Researcher: The target is a bacterial DUF1768 domain-containing protein: MGTIYFYKVNEDYGCFSNFSPHPFVLDGKRWPTSEHYFQAQKFFPTTPEYAEQIRLTLSPMKAANMGRSRKHPIRSDWEEQKDIVMKKAVLAKFQTHKDIRDTLISTGESILVEKTTSDFYWGCGRDGTGLNKLGLILMEIRANLK

The starting antibody Fv is: VH: QVQLQHSGGGLEQPGGSLRISCAASGFTFRIYLMSWVRQAPGKGLQWVSTILTFDGETHYADSVRGRFTVSRDTSKNMVYLQMNSLRVEDTALYYCVKEGYGFDFWGQGTLVTVSS VL: DIQMTQSPATLSVSPGETVTLSCRASQSISLNLAWYRHKAGQAPMILVSGASFRASGAPARFSGSGYGTEFTLTITSLQSEDFAVYYCLQDNLDTITFGQGTKVEVK

Folding the sequences together gives this model.
């Protein structure tokens, strides 16, 4: 029982962050982080070369910045698909790496919360009122991996 | 095998113009980013510009913005750097660099010398 | 633009020693920091990305740490190939900024 907050990649439970360097194979391609997958899927299939350029970058920060670009159209169904896309990426990441999978299972029944300041959708936000969708996805995956 | 072949270096006067080129082969040109990185004599590495080869989007270091223009020709797999209003501090060995997971392949460089 | 400042400029050490190199960003770059080793006559080699994550193929003796504006690279038990110039680098798409480099040379 309890709440575990996660945020920085270099802290305890930092492997829950989408920036953690835990590569995986999904859709027949290697992804350096779940952030790369999430951002690239905004542009597939409408602008597949741009999605590939995102996948081939080194830094999840650069991937995130490229994913913010609106020079290229994002997929029209993005708002309906973004949770599914995030879940696919996070599941593949934790299925691939035993050490972080064991860390996730070790949290037992604790509530997992992404500690964010401005992101009220994926994390808790500054005042703790955010939807914490990434935390919810992690807890769902944890239950299914047992 | 990845190859990056340089051309177009040389000597120029301050205020002059010069174009340097890089011919790429051995990889899918349209899906990688290409950069110019330079090293002045006795100095460290300095990023100059990046072009996203897919759509031609460009980025520049402040020291060259407004003076240099990076471009590409996807039919010839070429990257170009047009250098205008040259200054003595632009004297350097200029590398064409492929970006995959980091700066993963570097050309041999071409020397640009700006002196009066 | 973001400025990257490395220290020291030059470090004279013997093989087998442990050294720590520093890099400071003019504004927060969170964990968006990479370290490269540049040996004369060779292409630079990436050692660390994300401030603390050793790159694939980089020797285990390299480790990084830091967050925000202050970062370090530690090299344990220096080998002959480690006498080189080291660069920190940030890349946020809009700009790419190298530090000015730290030269590690044999004493």

Modeller: All structures and binding outcomes here are a model's predictions, not experimental measurements.

Researcher: Round one changes L:serine 30 to threonine, L:leucine 31 to serine and L:serine 52 to arginine. (H: and L: mark the antibody's heavy and light chains, each numbered sequentially; unprefixed residues are the target's.) What happens?

Modeller: Initially L:Ser30 grazes Met61, L:Leu31 rests on Val9 and L:Ser52 has no stable partner. Predicted affinity increases, making this the baseline for further replacements. L:Thr30 and L:Ser31 only brush the target, but L:Arg52 lies against Asn10 and hydrogen-bonds to Val9's backbone. Arginine's reach plausibly helps, though its effect is not isolated.

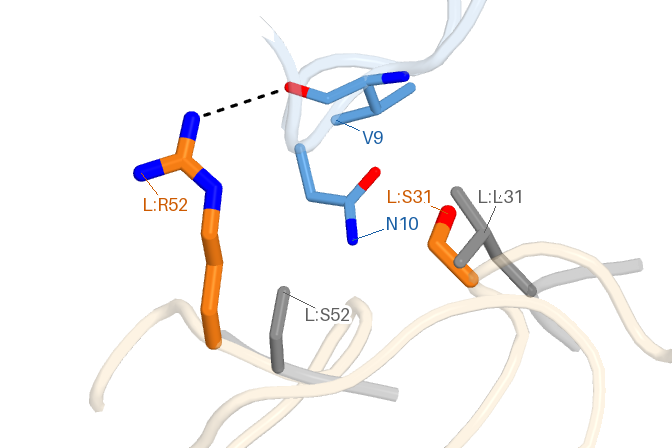
L:leucine 31 to serine and L:serine 52 to arginine, old side chains gray and new orange, beside target Val9 and Asn10 in blue. The close-ups each come from a single predicted structure, whose polar contacts are dashed; the text counts only contacts that most of the models share.

Researcher: What about H:phenylalanine 54 to leucine, L:serine 31 to methionine and L:aspartate 91 to tryptophan?

Modeller: H:Phe54 contacts Thr47, Glu49, Tyr50, Gln53 and His72, and L:Ser31 grazes Val9. L:Asp91 has a salt bridge with Lys62 and a backbone hydrogen bond with Ser59. The variant is a much poorer predicted binder. No reliable pose emerges, but exchanging Lys62's charge partner for a bulky ring may be costly.

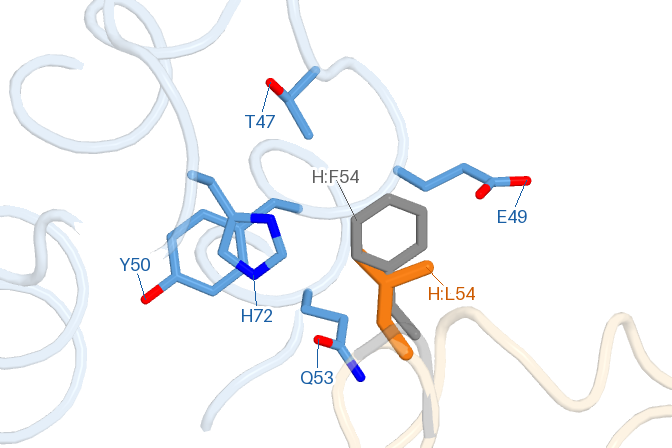
H:phenylalanine 54 to leucine, near Glu49, Tyr50 and His72.

Researcher: And H:phenylalanine 54 to leucine with L:asparagine 32 to alanine and L:leucine 93 to tryptophan?

Modeller: H:Phe54 covers that same patch, L:Asn32 hydrogen-bonds to Ser59 and touches Met61, and L:Leu93 meets Lys62, Asn65 and Met66. This comes out ahead in the prediction and becomes the baseline. H:Leu54 retains Glu49, Tyr50 and His72, L:Ala32 nestles against Leu58 and Ser59, and L:Trp93 covers Met61 and Asn65. L:Asn92 gains hydrogen bonds to Ser59, perhaps because alanine makes room, while H:Glu99 loses its Lys62 salt bridge. H:Leu54 alone therefore seems unlikely to explain round two.

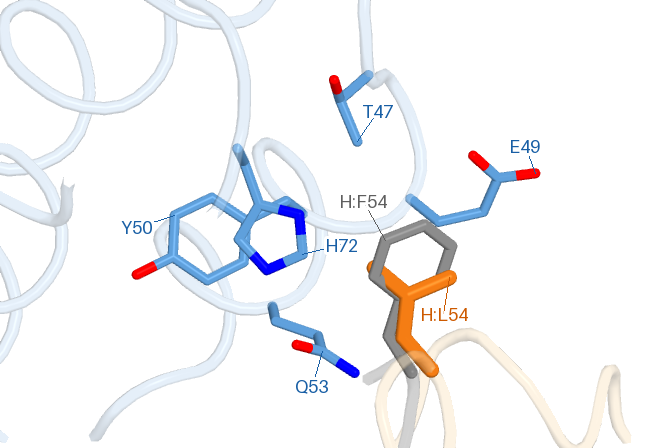
H:phenylalanine 54 to leucine, beside Glu49, Gln53 and His72.

Researcher: How about H:tyrosine 32 to leucine, H:glycine 100 to arginine and H:tyrosine 101 to glycine?

Modeller: H:Tyr32 leans on Leu56, which H:Gly100 brushes. H:Tyr101 touches Pro32 and shares a backbone hydrogen bond with Leu56. Predicted affinity decreases sharply. H:Gly101 keeps that bond, but H:Leu32 merely grazes Gln53. H:Arg100 reaches Leu56 while approaching Arg55, so repulsion between positive charges may compound the lost aromatic packing.

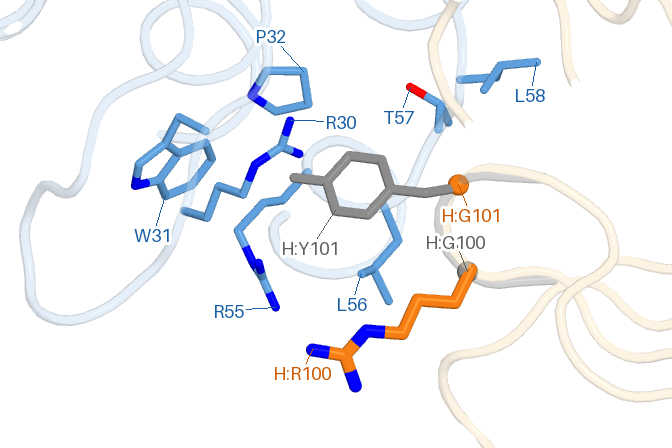
H:tyrosine 101 to glycine and H:glycine 100 to arginine, near Pro32, Arg55 and Leu56.

Researcher: Round five changes H:aspartate 55 to serine, L:serine 49 to isoleucine and L:phenylalanine 53 to leucine.

Modeller: H:Asp55 hydrogen-bonds to His72, framework L:Ser49 skims Leu58, and L:Phe53 lies over Pro21 and Pro23. The variant scores far below the baseline. L:Ile49 presses on Leu58, but H:Ser55 hardly reaches His72, L:Leu53 keeps only Pro23, and L:Asn92 loses its backbone bond with Ser59. These losses probably outweigh the added hydrophobic contact.

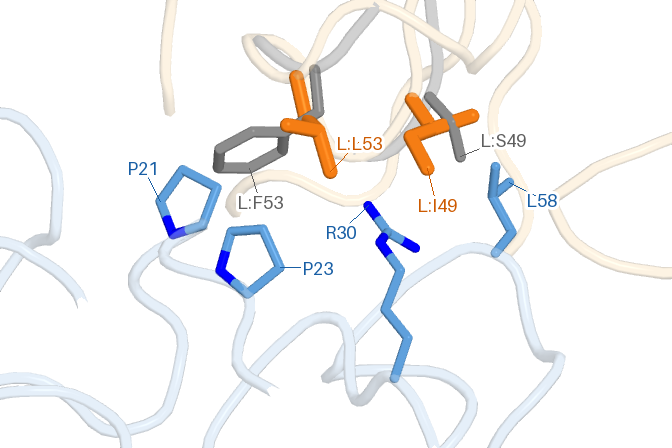
L:phenylalanine 53 to leucine and L:serine 49 to isoleucine, near Pro23 and Leu58, with the old binder overlaid on the new pose.

Researcher: What of L:alanine 32 to tryptophan, L:serine 49 to glycine and L:phenylalanine 53 to valine?

Modeller: L:Ala32 sits against Leu58 and Ser59, L:Ser49 skims Leu58, and L:Phe53 covers both prolines. The combination is predicted to be severely damaging. L:Trp32 adds Pro21 and Pro60, but L:Val53 loses Pro21 and L:Asn92 its Ser59 hydrogen bonds. The large indole may crowd out those bonds.

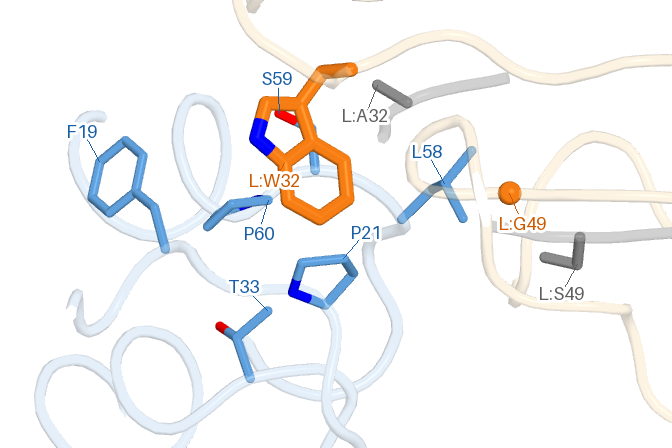
L:alanine 32 to tryptophan and L:serine 49 to glycine, around Leu58, Ser59 and Pro60.

Researcher: And H:leucine 33 to asparagine, H:tyrosine 101 to proline and L:phenylalanine 53 to methionine?

Modeller: H:Leu33 touches Gln53, H:Tyr101 engages Pro32 and Leu56's backbone, and L:Phe53 covers Pro21 and Pro23. This is a better predicted binder and becomes the baseline. H:Asn33 only brushes Gln53, which gains a backbone hydrogen bond with H:Ile31. H:Pro101 rests on Leu56, and L:Met53 spans Pro23, Arg30 and Pro32. Proline may stiffen CDR-H3 while flexible methionine fills space the tyrosine vacates, but their contributions cannot be separated.

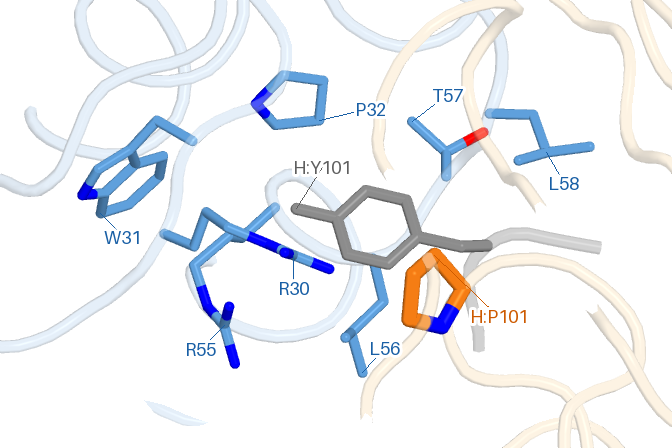
H:tyrosine 101 to proline, beside Arg30, Pro32 and Leu56.

Researcher: Round eight brings H:leucine 54 to aspartate, H:glycine 102 to leucine and L:methionine 53 to tryptophan.

Modeller: H:Leu54 lies on helical Glu49, Tyr50 and Gln53, H:Gly102 skims Leu56 and Leu58, and L:Met53 spans Pro23, Arg30 and Pro32. This comes out far behind in the prediction. The antibody shifts: H:Asp54 moves to Ser69 and Lys71, H:Leu102 meets Leu58, and L:Trp53 loses Pro32. Glu49 may repel the aspartate, and added bulk could also displace the binder.

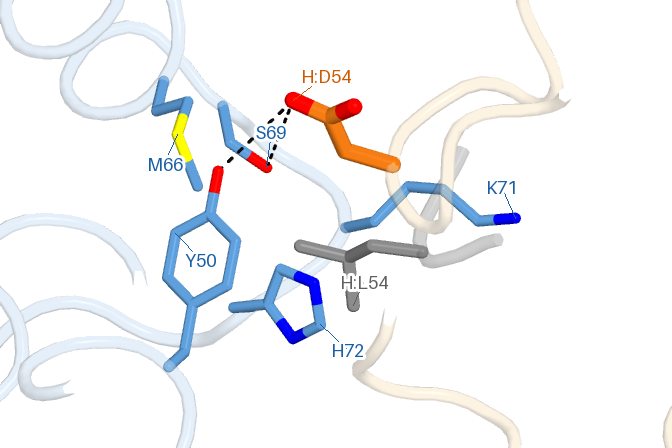
H:leucine 54 to aspartate, near Tyr50, Ser69 and Lys71, with the old binder overlaid on the new pose.

Researcher: What follows from H:leucine 54 to histidine, H:glycine 100 to phenylalanine and L:alanine 32 to glutamine?

Modeller: H:Leu54 contacts that helix, H:Gly100 brushes Leu56, and L:Ala32 adjoins Leu58 and Ser59. Predicted affinity decreases steeply. Without a dependable pose, crowding at the two formerly small positions is only a guess.

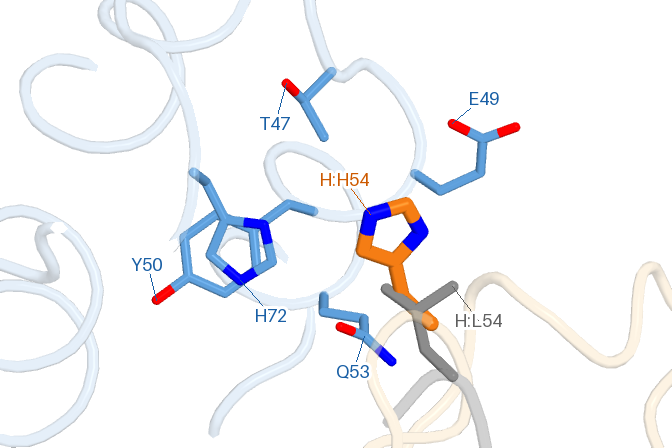
H:leucine 54 to histidine, near Glu49, Tyr50 and Gln53.

Researcher: And H:leucine 54 to arginine, L:arginine 52 to phenylalanine and L:methionine 53 to tyrosine?

Modeller: H:Leu54 rests on the helix, L:Arg52 now touches Pro21, and L:Met53 reaches from Pro23 to Pro32. The variant scores far below the baseline. Its placement is too uncertain for contacts to explain why.

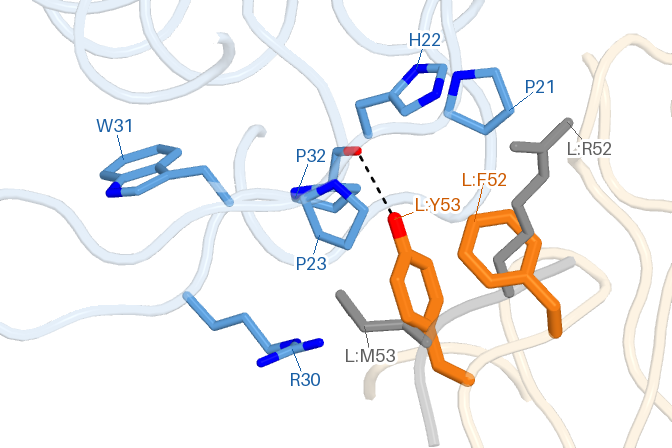
L:methionine 53 to tyrosine and L:arginine 52 to phenylalanine, around Pro21, Pro23 and Arg30.

Researcher: How do H:proline 101 to alanine, L:serine 31 to leucine and L:tryptophan 93 to isoleucine fare?

Modeller: H:Pro101 meets Leu56, L:Ser31 touches Pro21, and L:Trp93 covers Met61, Lys62 and Asn65. They yield a much poorer predicted binder. L:Leu31 adds Pro60, but H:Ala101 and L:Ile93 scarcely reach the target, and L:Asn92 loses its backbone bond with Ser59. Thinner packing in both CDR3 loops is a likely cause.

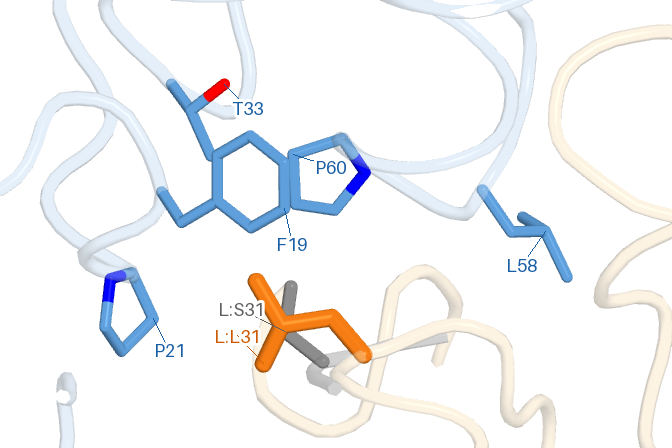
L:serine 31 to leucine, beside Pro21 and Pro60.

Researcher: Round twelve changes L:alanine 32 to valine, L:alanine 55 to glutamine and L:asparagine 92 to tyrosine.

Modeller: L:Ala32 adjoins Leu58 and Ser59, L:Ala55 grazes Arg30, and L:Asn92 hydrogen-bonds to Ser59. This is predicted to be highly damaging. No convincing pose results; larger side chains might disrupt the fit around Ser59.

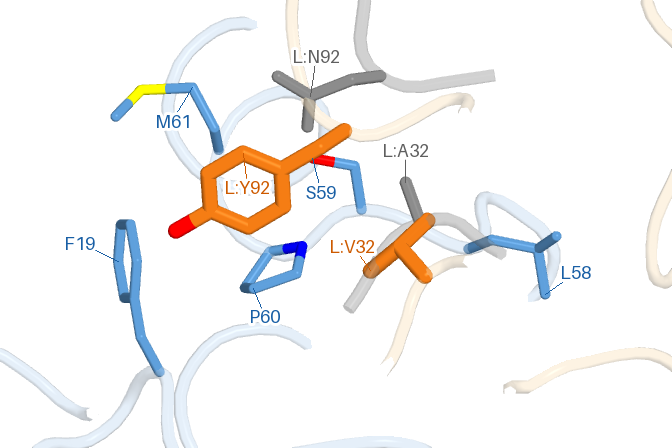
L:asparagine 92 to tyrosine and L:alanine 32 to valine, around Leu58 and Ser59.

Researcher: What about H:proline 101 to valine, L:serine 49 to aspartate and L:alanine 55 to leucine?

Modeller: H:Pro101 rests on Leu56, while L:Ser49 skims Leu58 and L:Ala55 brushes Arg30. The variant comes out far behind in the prediction. Its pose is uncertain, though burying a charge beside hydrophobic Leu58 could be unfavorable.

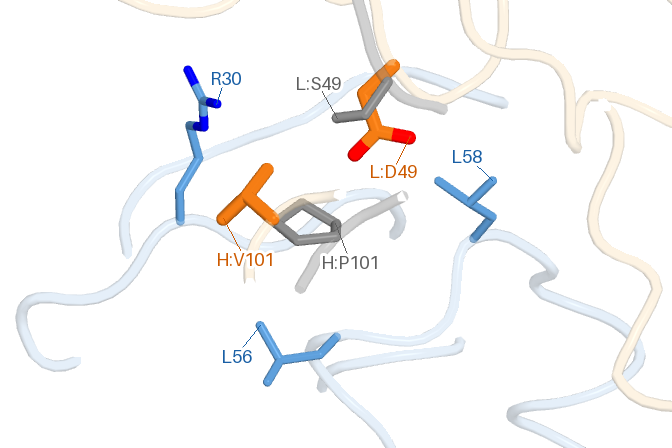
L:serine 49 to aspartate and H:proline 101 to valine, overlaid on the baseline's pose near Leu56 and Leu58.

Researcher: And H:glycine 100 to alanine, H:glycine 102 to tryptophan and L:alanine 32 to isoleucine?

Modeller: Both glycines brush Leu56, H:Gly102 also skims Leu58, and L:Ala32 meets Leu58 and Ser59. Predicted affinity decreases greatly. There is no trustworthy pose, but all three residues grow, perhaps preventing a close approach.

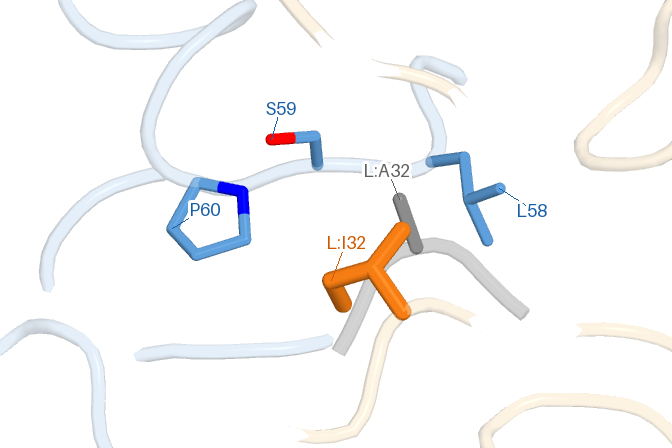
L:alanine 32 to isoleucine, beside Leu58, Ser59 and Pro60.

Researcher: What happens with H:proline 101 to alanine, L:threonine 30 to serine and L:serine 31 to leucine?

Modeller: The existing residues touch Leu56, Pro60 and Pro21, respectively. This scores far below the baseline. H:Ala101 and L:Ser30 make only glancing contact, L:Leu31 turns to Val9, and L:Ala32 leaves Leu58 and Ser59. Round eleven shares H:Ala101 and L:Leu31, suggesting that one or both hurt even with L:Trp93 intact.

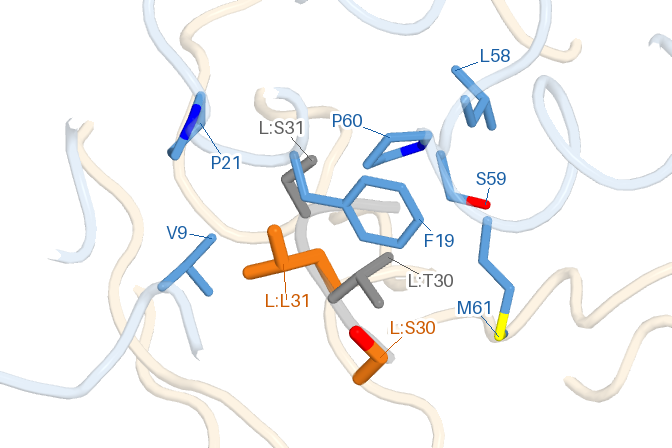
L:serine 31 to leucine and L:threonine 30 to serine, near Val9, Pro21 and Pro60.

Researcher: How about L:arginine 52 to tryptophan, L:arginine 54 to glutamate and L:asparagine 92 to aspartate?

Modeller: L:Arg52 touches Pro21, L:Arg54 has a backbone hydrogen bond with Arg30, and L:Asn92 bonds to Ser59. The result is a poorer predicted binder. L:Trp52 and L:Glu54 preserve those contacts, but L:Asp92 only grazes Lys62, and L:Trp93 loses Met61. Losing the Ser59 bonds probably contributes.

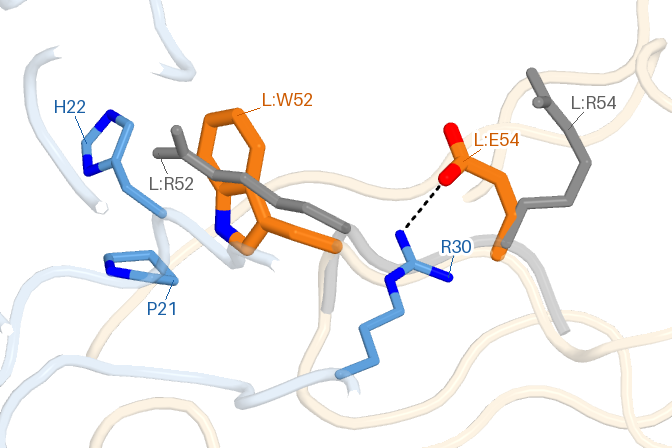
L:arginine 52 to tryptophan and L:arginine 54 to glutamate, near Pro21 and Arg30.

Researcher: Which design is best overall?

Modeller: The baseline combining rounds one, three and seven is a far better predicted binder than the start, with a confidently modelled interface: VH: QVQLQHSGGGLEQPGGSLRISCAASGFTFRIYNMSWVRQAPGKGLQWVSTILTLDGETHYADSVRGRFTVSRDTSKNMVYLQMNSLRVEDTALYYCVKEGPGFDFWGQGTLVTVSS VL: DIQMTQSPATLSVSPGETVTLSCRASQSITSALAWYRHKAGQAPMILVSGARMRASGAPARFSGSGYGTEFTLTITSLQSEDFAVYYCLQDNWDTITFGQGTKVEVK

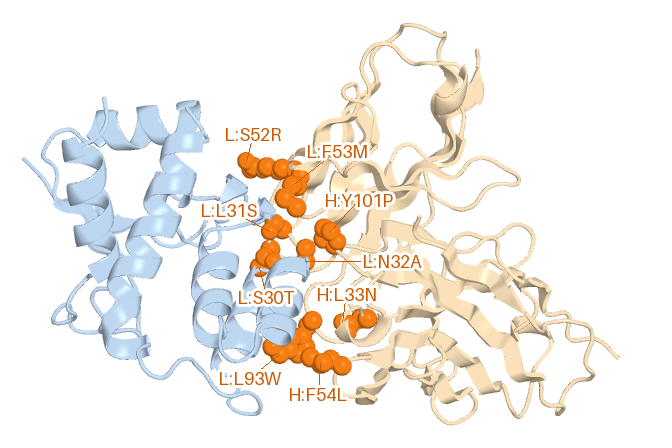
The final complex, target pale blue and binder pale orange, with side chains that differ from the start as orange spheres.

Researcher: What does this target want from a binder?

Modeller: The predictions favor a close fit from Leu56 to Ser59: aromatic H:Tyr32 and rigid H:Pro101 on Leu56, glycines flanking that proline, small L:Ala32 against Leu58, and L:Asn92's amide bonding to Ser59. Nearby, acidic L:Asp91 pairs with Lys62, and broad L:Trp93 covers Met61 and Asn65. Aliphatic H:Ile31 and H:Leu54 suit the Glu49 helix, with H:Arg30 supplying a salt bridge. Flexible L:Met53 fits across Pro23, Arg30 and Pro32, while framework L:Tyr67 covers Val9, Asn10 and Pro21.

They disfavor enlarging L:Ala32 or those glycines, placing like charges near Arg55 or Glu49, and sacrificing the Ser59 bonds. Since replacements come in groups, these preferences remain inferences.